Mutating a minibinder against a Legionella acetyltransferase

The target is the N-acetyltransferase GCN5 from Legionella.

Target sequence: MKNLQIKLTGTLSEDIETRMEQGFIEYEKEHGIEINYKRFYFLLLDEQEIAFGVLNAFTVYEEIYVDDLWIDKSIRGQGYGRLLLTALEDHFTGKGYNNINLVTNAFQAPAFYKKCGYEVEFVRENKTNPKLTKTFFIKYF

Starting minibinder: SLREFIREQVQRLFPGVDTDDLPDPVELPNNIIVFEAKVRWNGQRMFVRLTIERRTEDGRDVYFLDGIVIWMLPDSDDQ

Predicted structure:
């Protein structure tokens, strides 16, 4: 009989992480699924290669999740966020992906994503702090 | 056609940019095509490079973007 305990930790050792990941890989194989996880970045650079914008995203299964979209304050409001999103969309068109999705808080940029043609999937209301209400956006290919 | 594909991509990236006189792309080995242009979009000079793959599907050429590079260029190189 195994004596088991529950431990809270802020870190995960490499050997525990590897064992966990191998288990997920084996389970995914049993179902004929590959995770297809790849993190990548689109950069908006000036001619000196200084970054003024970053789109940080990853693929997972047949989806693309946008983690961060940052435009330097000096050039905000001039269409560069839309430009990076369009570059992402056009890069992945016709390559078997189903959608691009993301989440933004009410204090961040929900109006911007609507203007970019993303549709609201649902809203998770935060009644005690409405600025932290989350809007879940999606755009299908 | 390749020219139509390029024009559509430039129009999506830079709405309102004139696409009638875009430069010719360069065709490389292994069905890779590189297009480069400088455009003015909303008063901002931009450089774009598209890397395009040509595939043949059912006897027709089909084009896919393999890479996109976009730079903001200075408005004046004459300072």
């Amino acid at each position: 009989m195994k004596n088991l305990q529950i431990k809270l930790t802020g870190t995960l050792s490499e050997d525990i992480e590897t064992r966990m990941e191998q288990g997920f890989i084996e389970y995914e194989k049993e179902h004929g699924i590959e995770i297809n996880y790849k993190r990548f970045y689109f950069l908006l650079l000036d001619e000196q290669e200084i970054a003024f914008g970053v789109l940080n995203a990853f693929t997972v299964y047949e989806e693309i999740y946008v983690d961060d979209l940052w435009i330097d304050k000096s050039i905000r409001g001039q269409g560069y966020g839309r430009l990076l999103l369009t570059a992402l969309e056009d890069h992945f068109t016709g390559k078997g992906y189903n959608n691009i999705n993301l989440v933004t808080n009410a204090f961040q940029a929900p109006a911007f994503y609507k203007k970019c043609g993303y549709e609201v999937e649902f809203v998770r209301e935060n009644k005690t702090n409405p600025k932290l209400t989350k809007t879940f956006f999606i755009k299908y290919f | 056609s390749l020219r139509e594909f390029i024009r559509e991509q430039v129009q999506r990236l830079f709405p309102g940019v004139d696409t009638d006189d875009l430069p010719d792309p360069v065709e490389l080995p292994n069905n890779i095509i590189v297009f480069e242009a400088k455009v003015r979009w909303n008063g901002q000079r931009m450089f774009v490079r598209l890397t395009i793959e040509r595939r043949t599907e059912d006897g027709r050429d089909v084009y896919f973007l393999d890479g996109i590079v976009i730079w903001m260029l200075p408005d004046s190189d004459d300072q």

All structures and outcomes here were predicted by a model, and none has been tested experimentally.

Round 1 changed the binder's F to E at position 64, I to H at position 70 and M to Q at position 72. The variant was flagged as probably far looser than the starting design, and had no reliable pose. These strand residues had touched the target: F64 at G94, I70 at L83, and M72 at L44, F52, I75 and Y80. Putting polar groups on that largely greasy surface was probably costly.

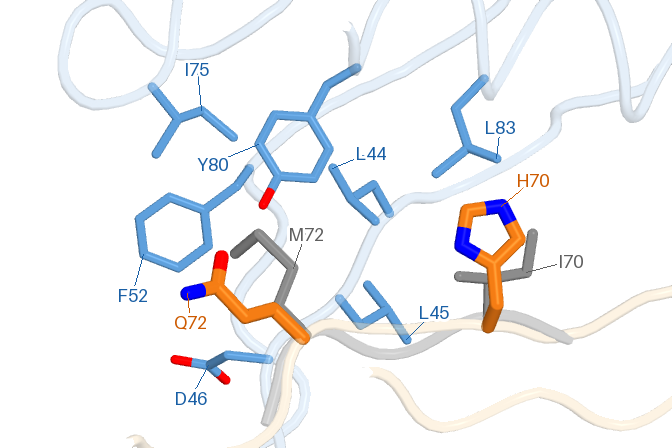
M to Q at position 72 and I to H at position 70, overlaid on the earlier pose near target L44, F52, Y80 and L83, with old side chains gray, new ones orange and target residues blue. Only one of the repeated predictions is pictured each time, with dashes for its possible hydrogen bonds; the text follows the consensus of the predictions, so the two can differ.

Round 2 tried Q to N at position 9, Q to Y at position 44 and W to V at position 71. The predicted effect on binding was strongly negative. The glutamines had only grazed target D90 and Y80, while W71 had rested against L45. With no dependable pose, the cause stayed unclear.

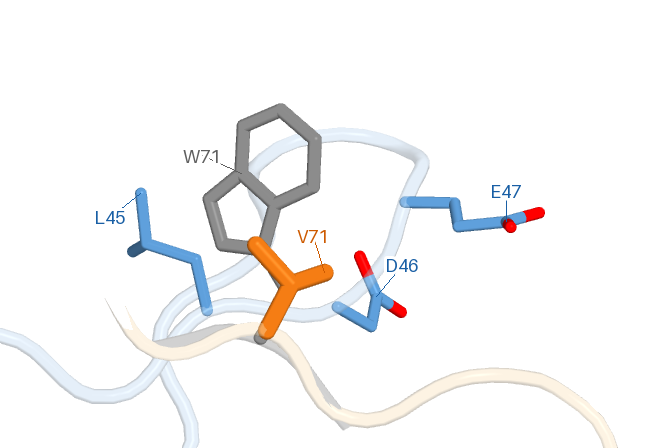
W to V at position 71, near target L45, D46 and E47.

In round 3, the binder bearing N to V at position 42 and M to F at position 46 was predicted to engage less tightly than the starting design, and could not be placed confidently. N42 had brushed target Q78, and M46 had leaned on Y80, where a rigid ring may fit less easily than flexible methionine.

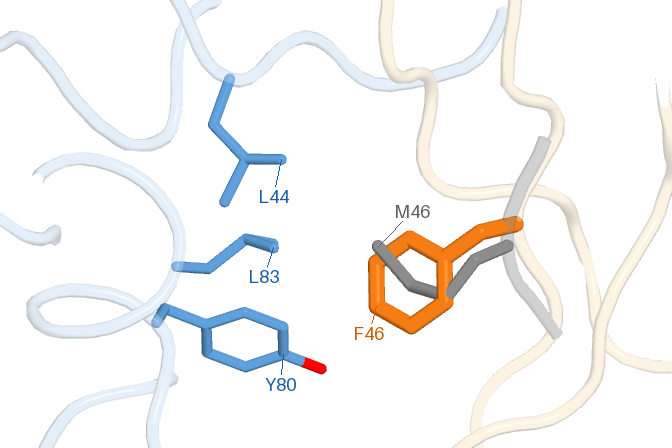
M to F at position 46, near target L44, Y80 and L83.

Round 4 combined F to W at position 14, N to S at position 42 and I to P at position 68. It came out as probably much looser, with an uncertain pose. F14 had touched target L83, and I68 had touched A87. Proline lacks a backbone NH and may have disrupted the strand, though the bulkier tryptophan was also a suspect.

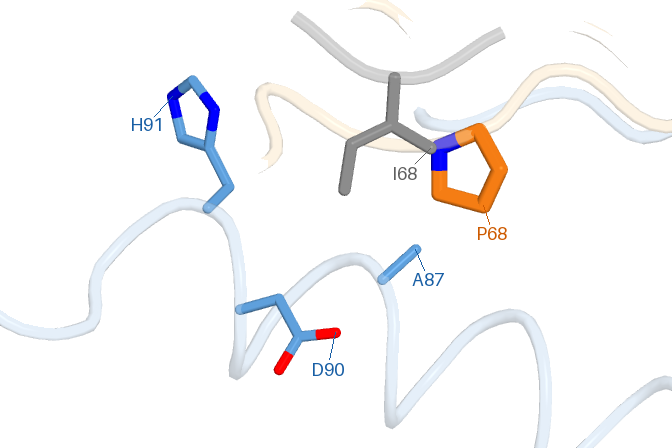
I to P at position 68, near target A87, D90 and H91.

Round 5 made R to Q at position 12 and M to A at position 72. The computed effect was strongly negative, and no clear pose emerged. R12 had formed salt bridges with target E89 and D90, which neutral glutamine cannot do. Alanine was presumably too short to fill M72's hydrophobic pocket.

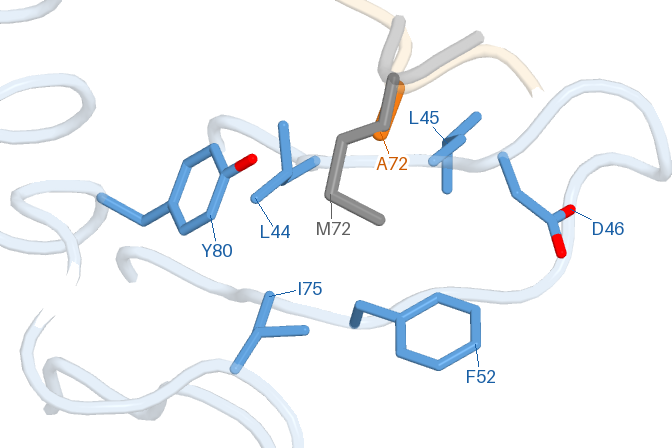
M to A at position 72, near target L44, F52, I75 and Y80.

With W to Y at position 41 and I to K at position 68, round 6's binder was expected to hold far less tightly, and its placement was unresolved. W41 had covered target G79, Y80 and L83. Tyrosine offers less surface, and lysine may have been unwelcome beside the target's nonpolar A87.

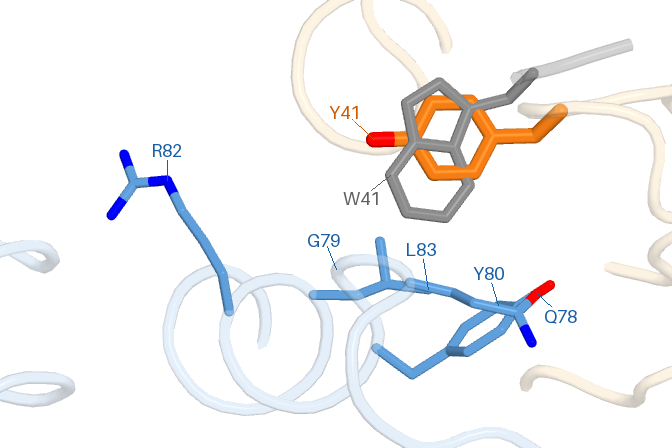
W to Y at position 41, near target G79, Y80, R82 and L83.

Round 7 introduced L to V at position 13 and I to V at position 68. It registered as probably far looser, without a trustworthy pose. L13, on the binder's helix, had met target L83, T86 and A87, and I68 also met A87. Both swaps remove a carbon, which may have left gaps against the target's helix.

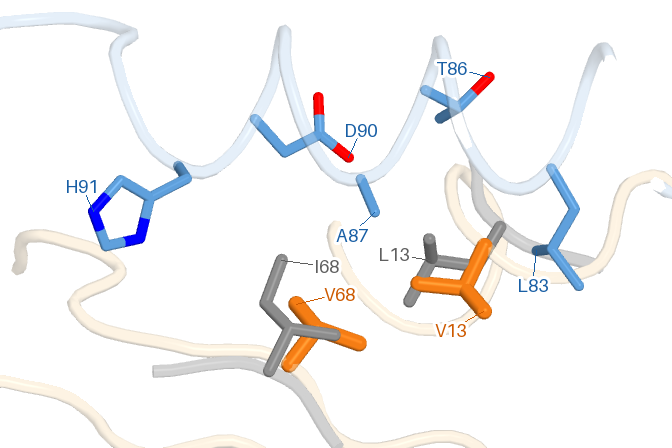
L to V at position 13 and I to V at position 68, overlaid on the earlier pose near target L83, T86 and A87.

Round 8 tested N to H at position 42 and G to A at position 67. The modelled effect was negative and the pose doubtful. The original residues had only skimmed target Q78 and H91, so the contacts explained little. The starting sequence remained the best design so far.

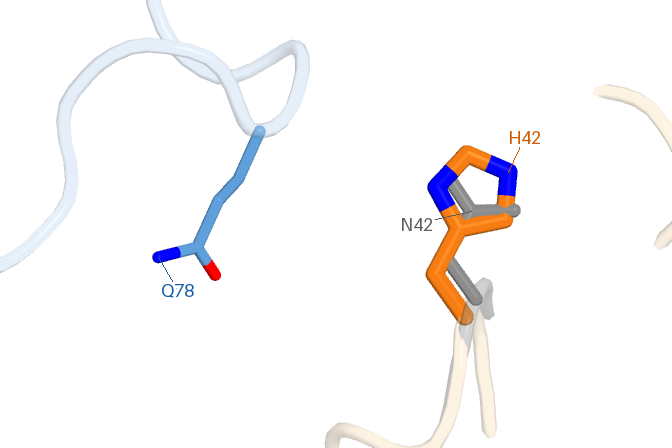
N to H at position 42, near target Q78.

Round 9 changed Q to L at position 9, W to K at position 71 and P to S at position 74. This binder was predicted to engage more tightly, and all three mutations were kept. L9 settled against target D90, which glutamine had hardly reached. K71 traded tryptophan's contact with L45 for a salt bridge to E49. S74 hydrogen bonded to E47 through backbone and side chain, where proline had simply rested. These groups plausibly suited the target's acidic loop, though no single mutation could be credited. Elsewhere, binder I68 gained contact with target F42 and binder L73 with E47, while R12 lost its E89 salt bridge and its packing against T86 and D90.

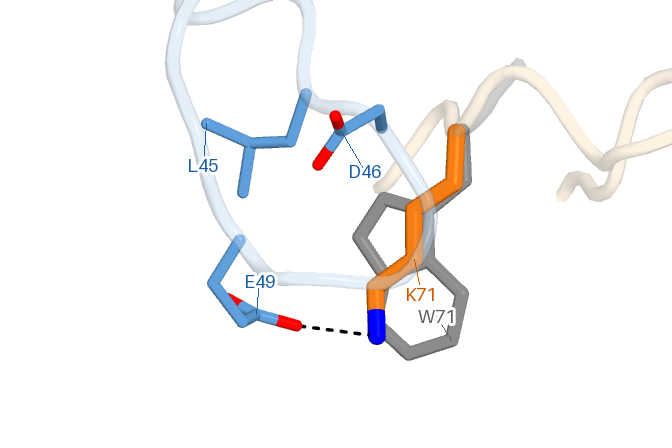
W to K at position 71, near target L45, D46 and E49.

Round 10 paired F to W at position 14 with L to R at position 73. It was flagged as probably much looser than the best design so far, with no settled pose. Arginine might have complemented target E47, which L73 had touched. But tryptophan beside target L83 had now featured in two poor variants, hinting at limited room.

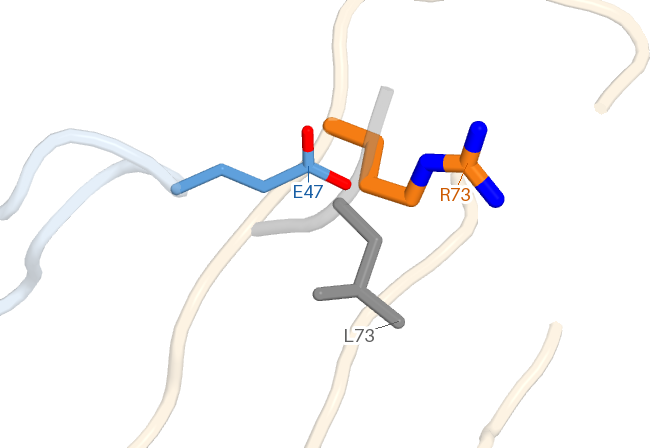
L to R at position 73, near target E47.

Round 11 brought L to F at position 13, D to E at position 66 and I to T at position 70. The predicted effect was sharply negative and the pose unreliable. Glutamate kept the charge with which D66 had paired with target K95. Likelier culprits were the altered shape at 13 and the added polarity at 70, both beside target L83.

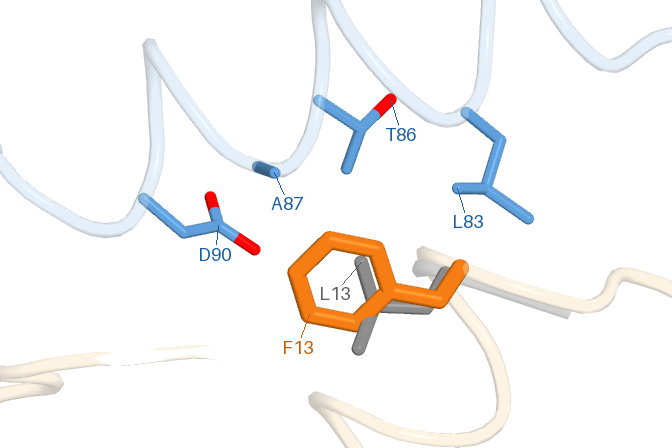
L to F at position 13, near target L83, T86, A87 and D90.

Round 12's binder carried W to Y at position 41, K to Y at position 71 and M to L at position 72, and was computed to engage less tightly than the best design so far. Y41 gave up target G79 and Y80 for a hydrogen bond to R82. Y71 touched L45, but replaced the E49 salt bridge with a hydrogen bond. L72 kept its backbone bonds and still met L44 and Y80, yet lost D46, F52 and I75, suggesting that methionine's reach mattered.

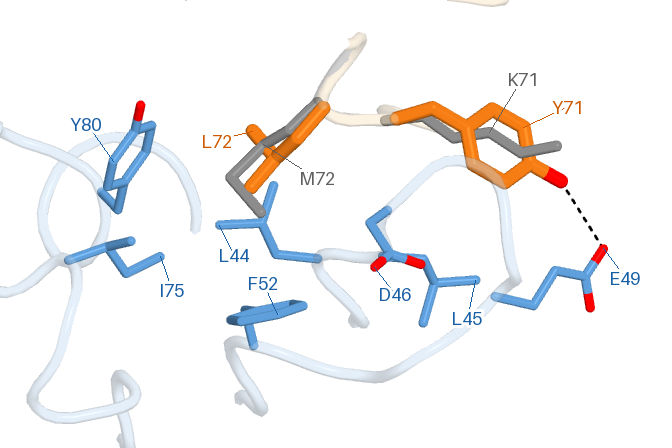
M to L at position 72 and K to Y at position 71, near target L44, L45, E49, F52, I75 and Y80.

Round 13 made Q to R at position 11 and D to S at position 77. It was marked as probably tighter, and both were carried forward. D77 had put a negative charge near target E47, whereas serine hydrogen bonded to it, plausibly turning repulsion into attraction. Position 11 had no stable target contact either way, but neighbouring R12 regained its E89 salt bridge and its packing against T86 and D90.

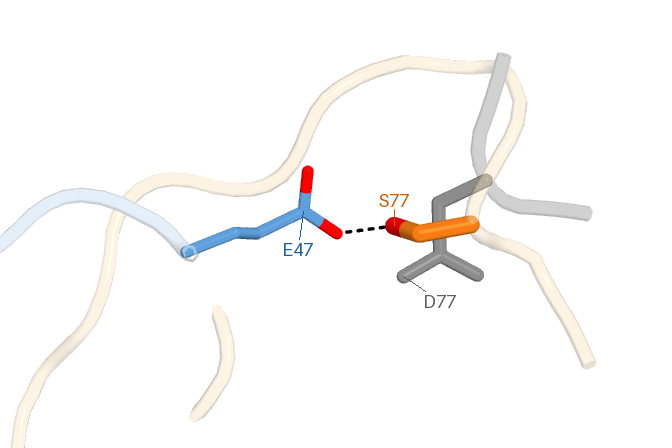
D to S at position 77, near target E47.

Round 14 swapped T to V at position 19 and T to V at position 51. The predicted effect was positive, so both stayed. Neither position consistently touched the target before or after. Valine may have steadied the binder's own fold, but the contacts gave no explanation.

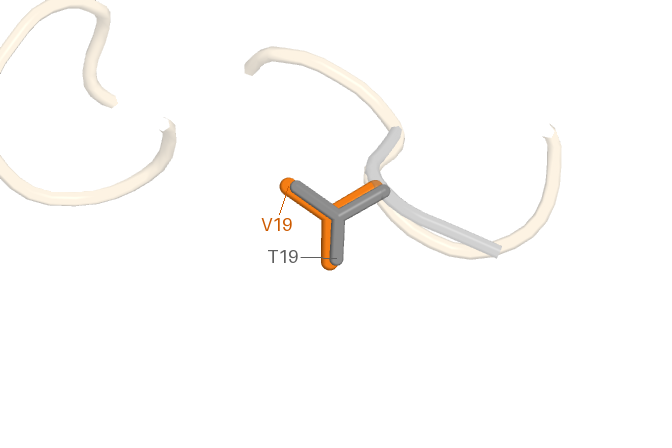
T to V at position 19, with no target residue close enough to draw.

In round 15, the binder with E to D at position 4 and D to N at position 18 was expected to engage about as tightly as the best design so far. Neither position held a target contact in either version, and the mutations were dropped.

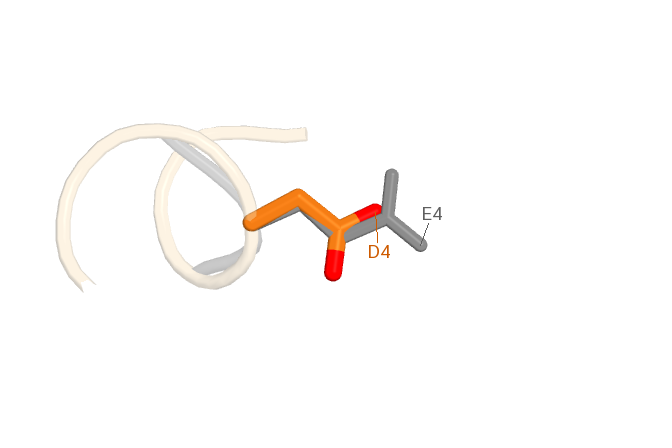
E to D at position 4, with no target residue close enough to draw.

Round 16 tried P to S at position 15, F to V at position 64 and K to R at position 71. It was flagged as probably far looser. S15 only grazed target R82, where proline had sat snugly, and V64 kept K95 but lost G94. R71 preserved the E49 salt bridge and added contact with D46 and E47, while binder M72 slipped away from target I75. The lost packing may have outweighed the gains.

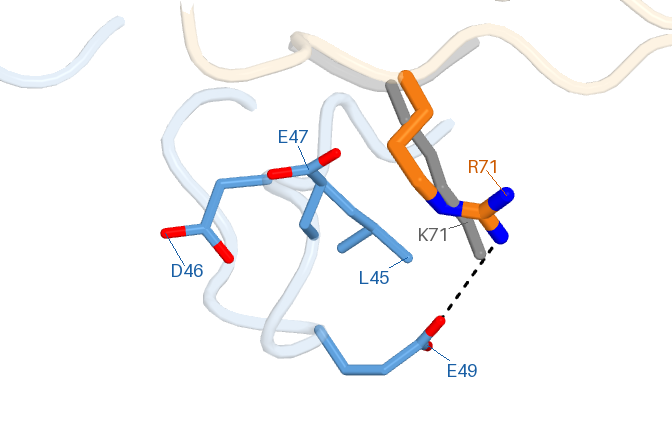
K to R at position 71, near target L45, D46, E47 and E49.

Round 17 changed R to L at position 45 and S to D at position 76. The modelled effect was roughly neutral, consistent with neither position making a lasting target contact before or after. Neither mutation was kept.

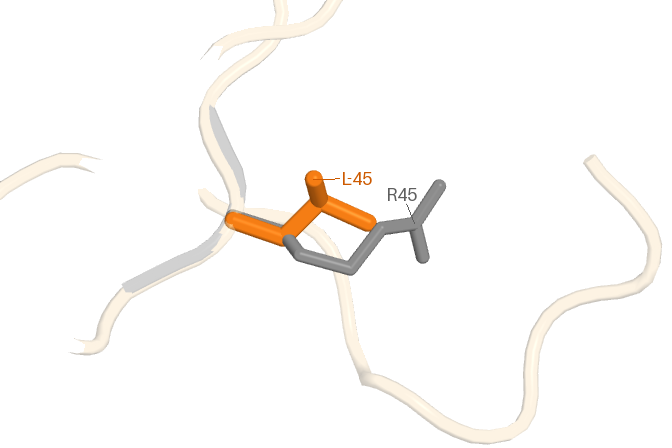
R to L at position 45, with no target residue close enough to draw.

Round 18's binder, bearing N to D at position 30 and V to E at position 69, was predicted to engage more tightly than the best design so far, and both were kept. Neither original residue had steadily touched the target, and D30 did not either. E69 actually placed a like charge near target E49, so the contacts did not explain the gain.

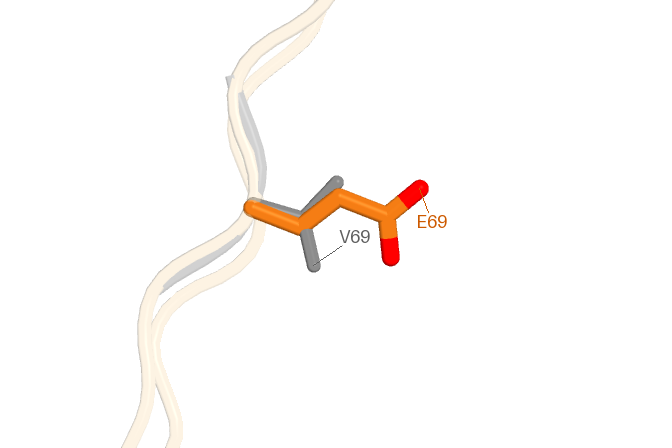
V to E at position 69, with no target residue close enough to draw.

The best design overall combined the mutations of rounds 9, 13, 14 and 18. It was predicted to bind far better than the start, with a confidently modelled interface.

Final sequence: SLREFIRELVRRLFPGVDVDDLPDPVELPDNIIVFEAKVRWNGQRMFVRLVIERRTEDGRDVYFLDGIEIKMLSDSSDQ

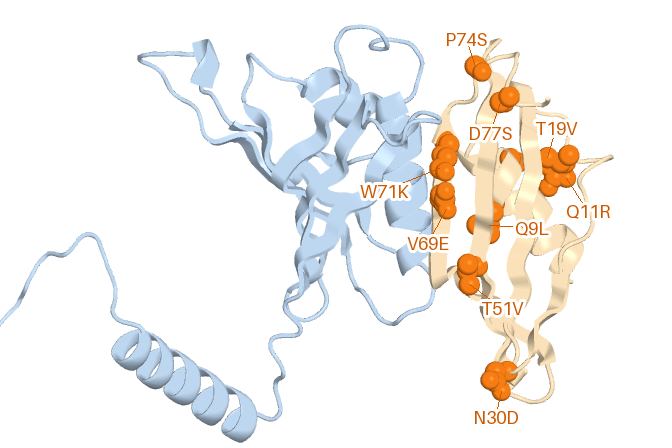
The final complex, with the target pale blue, the binder pale orange and side chains that differ from the start as orange spheres.

Mutations always came in groups, so lessons about single positions were inferences. The predictions favored a well-fitted hydrophobic centre: binder L13, F14, W41, M46, I68 and I70 over the target helix bearing Y80, L83 and A87, and a long, flexible M72 reaching target L44, F52 and I75 while pairing backbones with L45. At the edges, they favored keeping binder P15 against target R82 and F64 against G94 and K95.

Around that centre, they favored complementary polar groups: binder R12 for target E89 and D90, D66 for K95, K71 for E49, and serines at 74 and 77 for E47. They disfavored variants that shrank, enlarged or added polarity to the central hydrophobic residues, or put proline in the contacting strand. Acid at position 77 also looked worth avoiding, though E69 showed that a like charge could be tolerated elsewhere.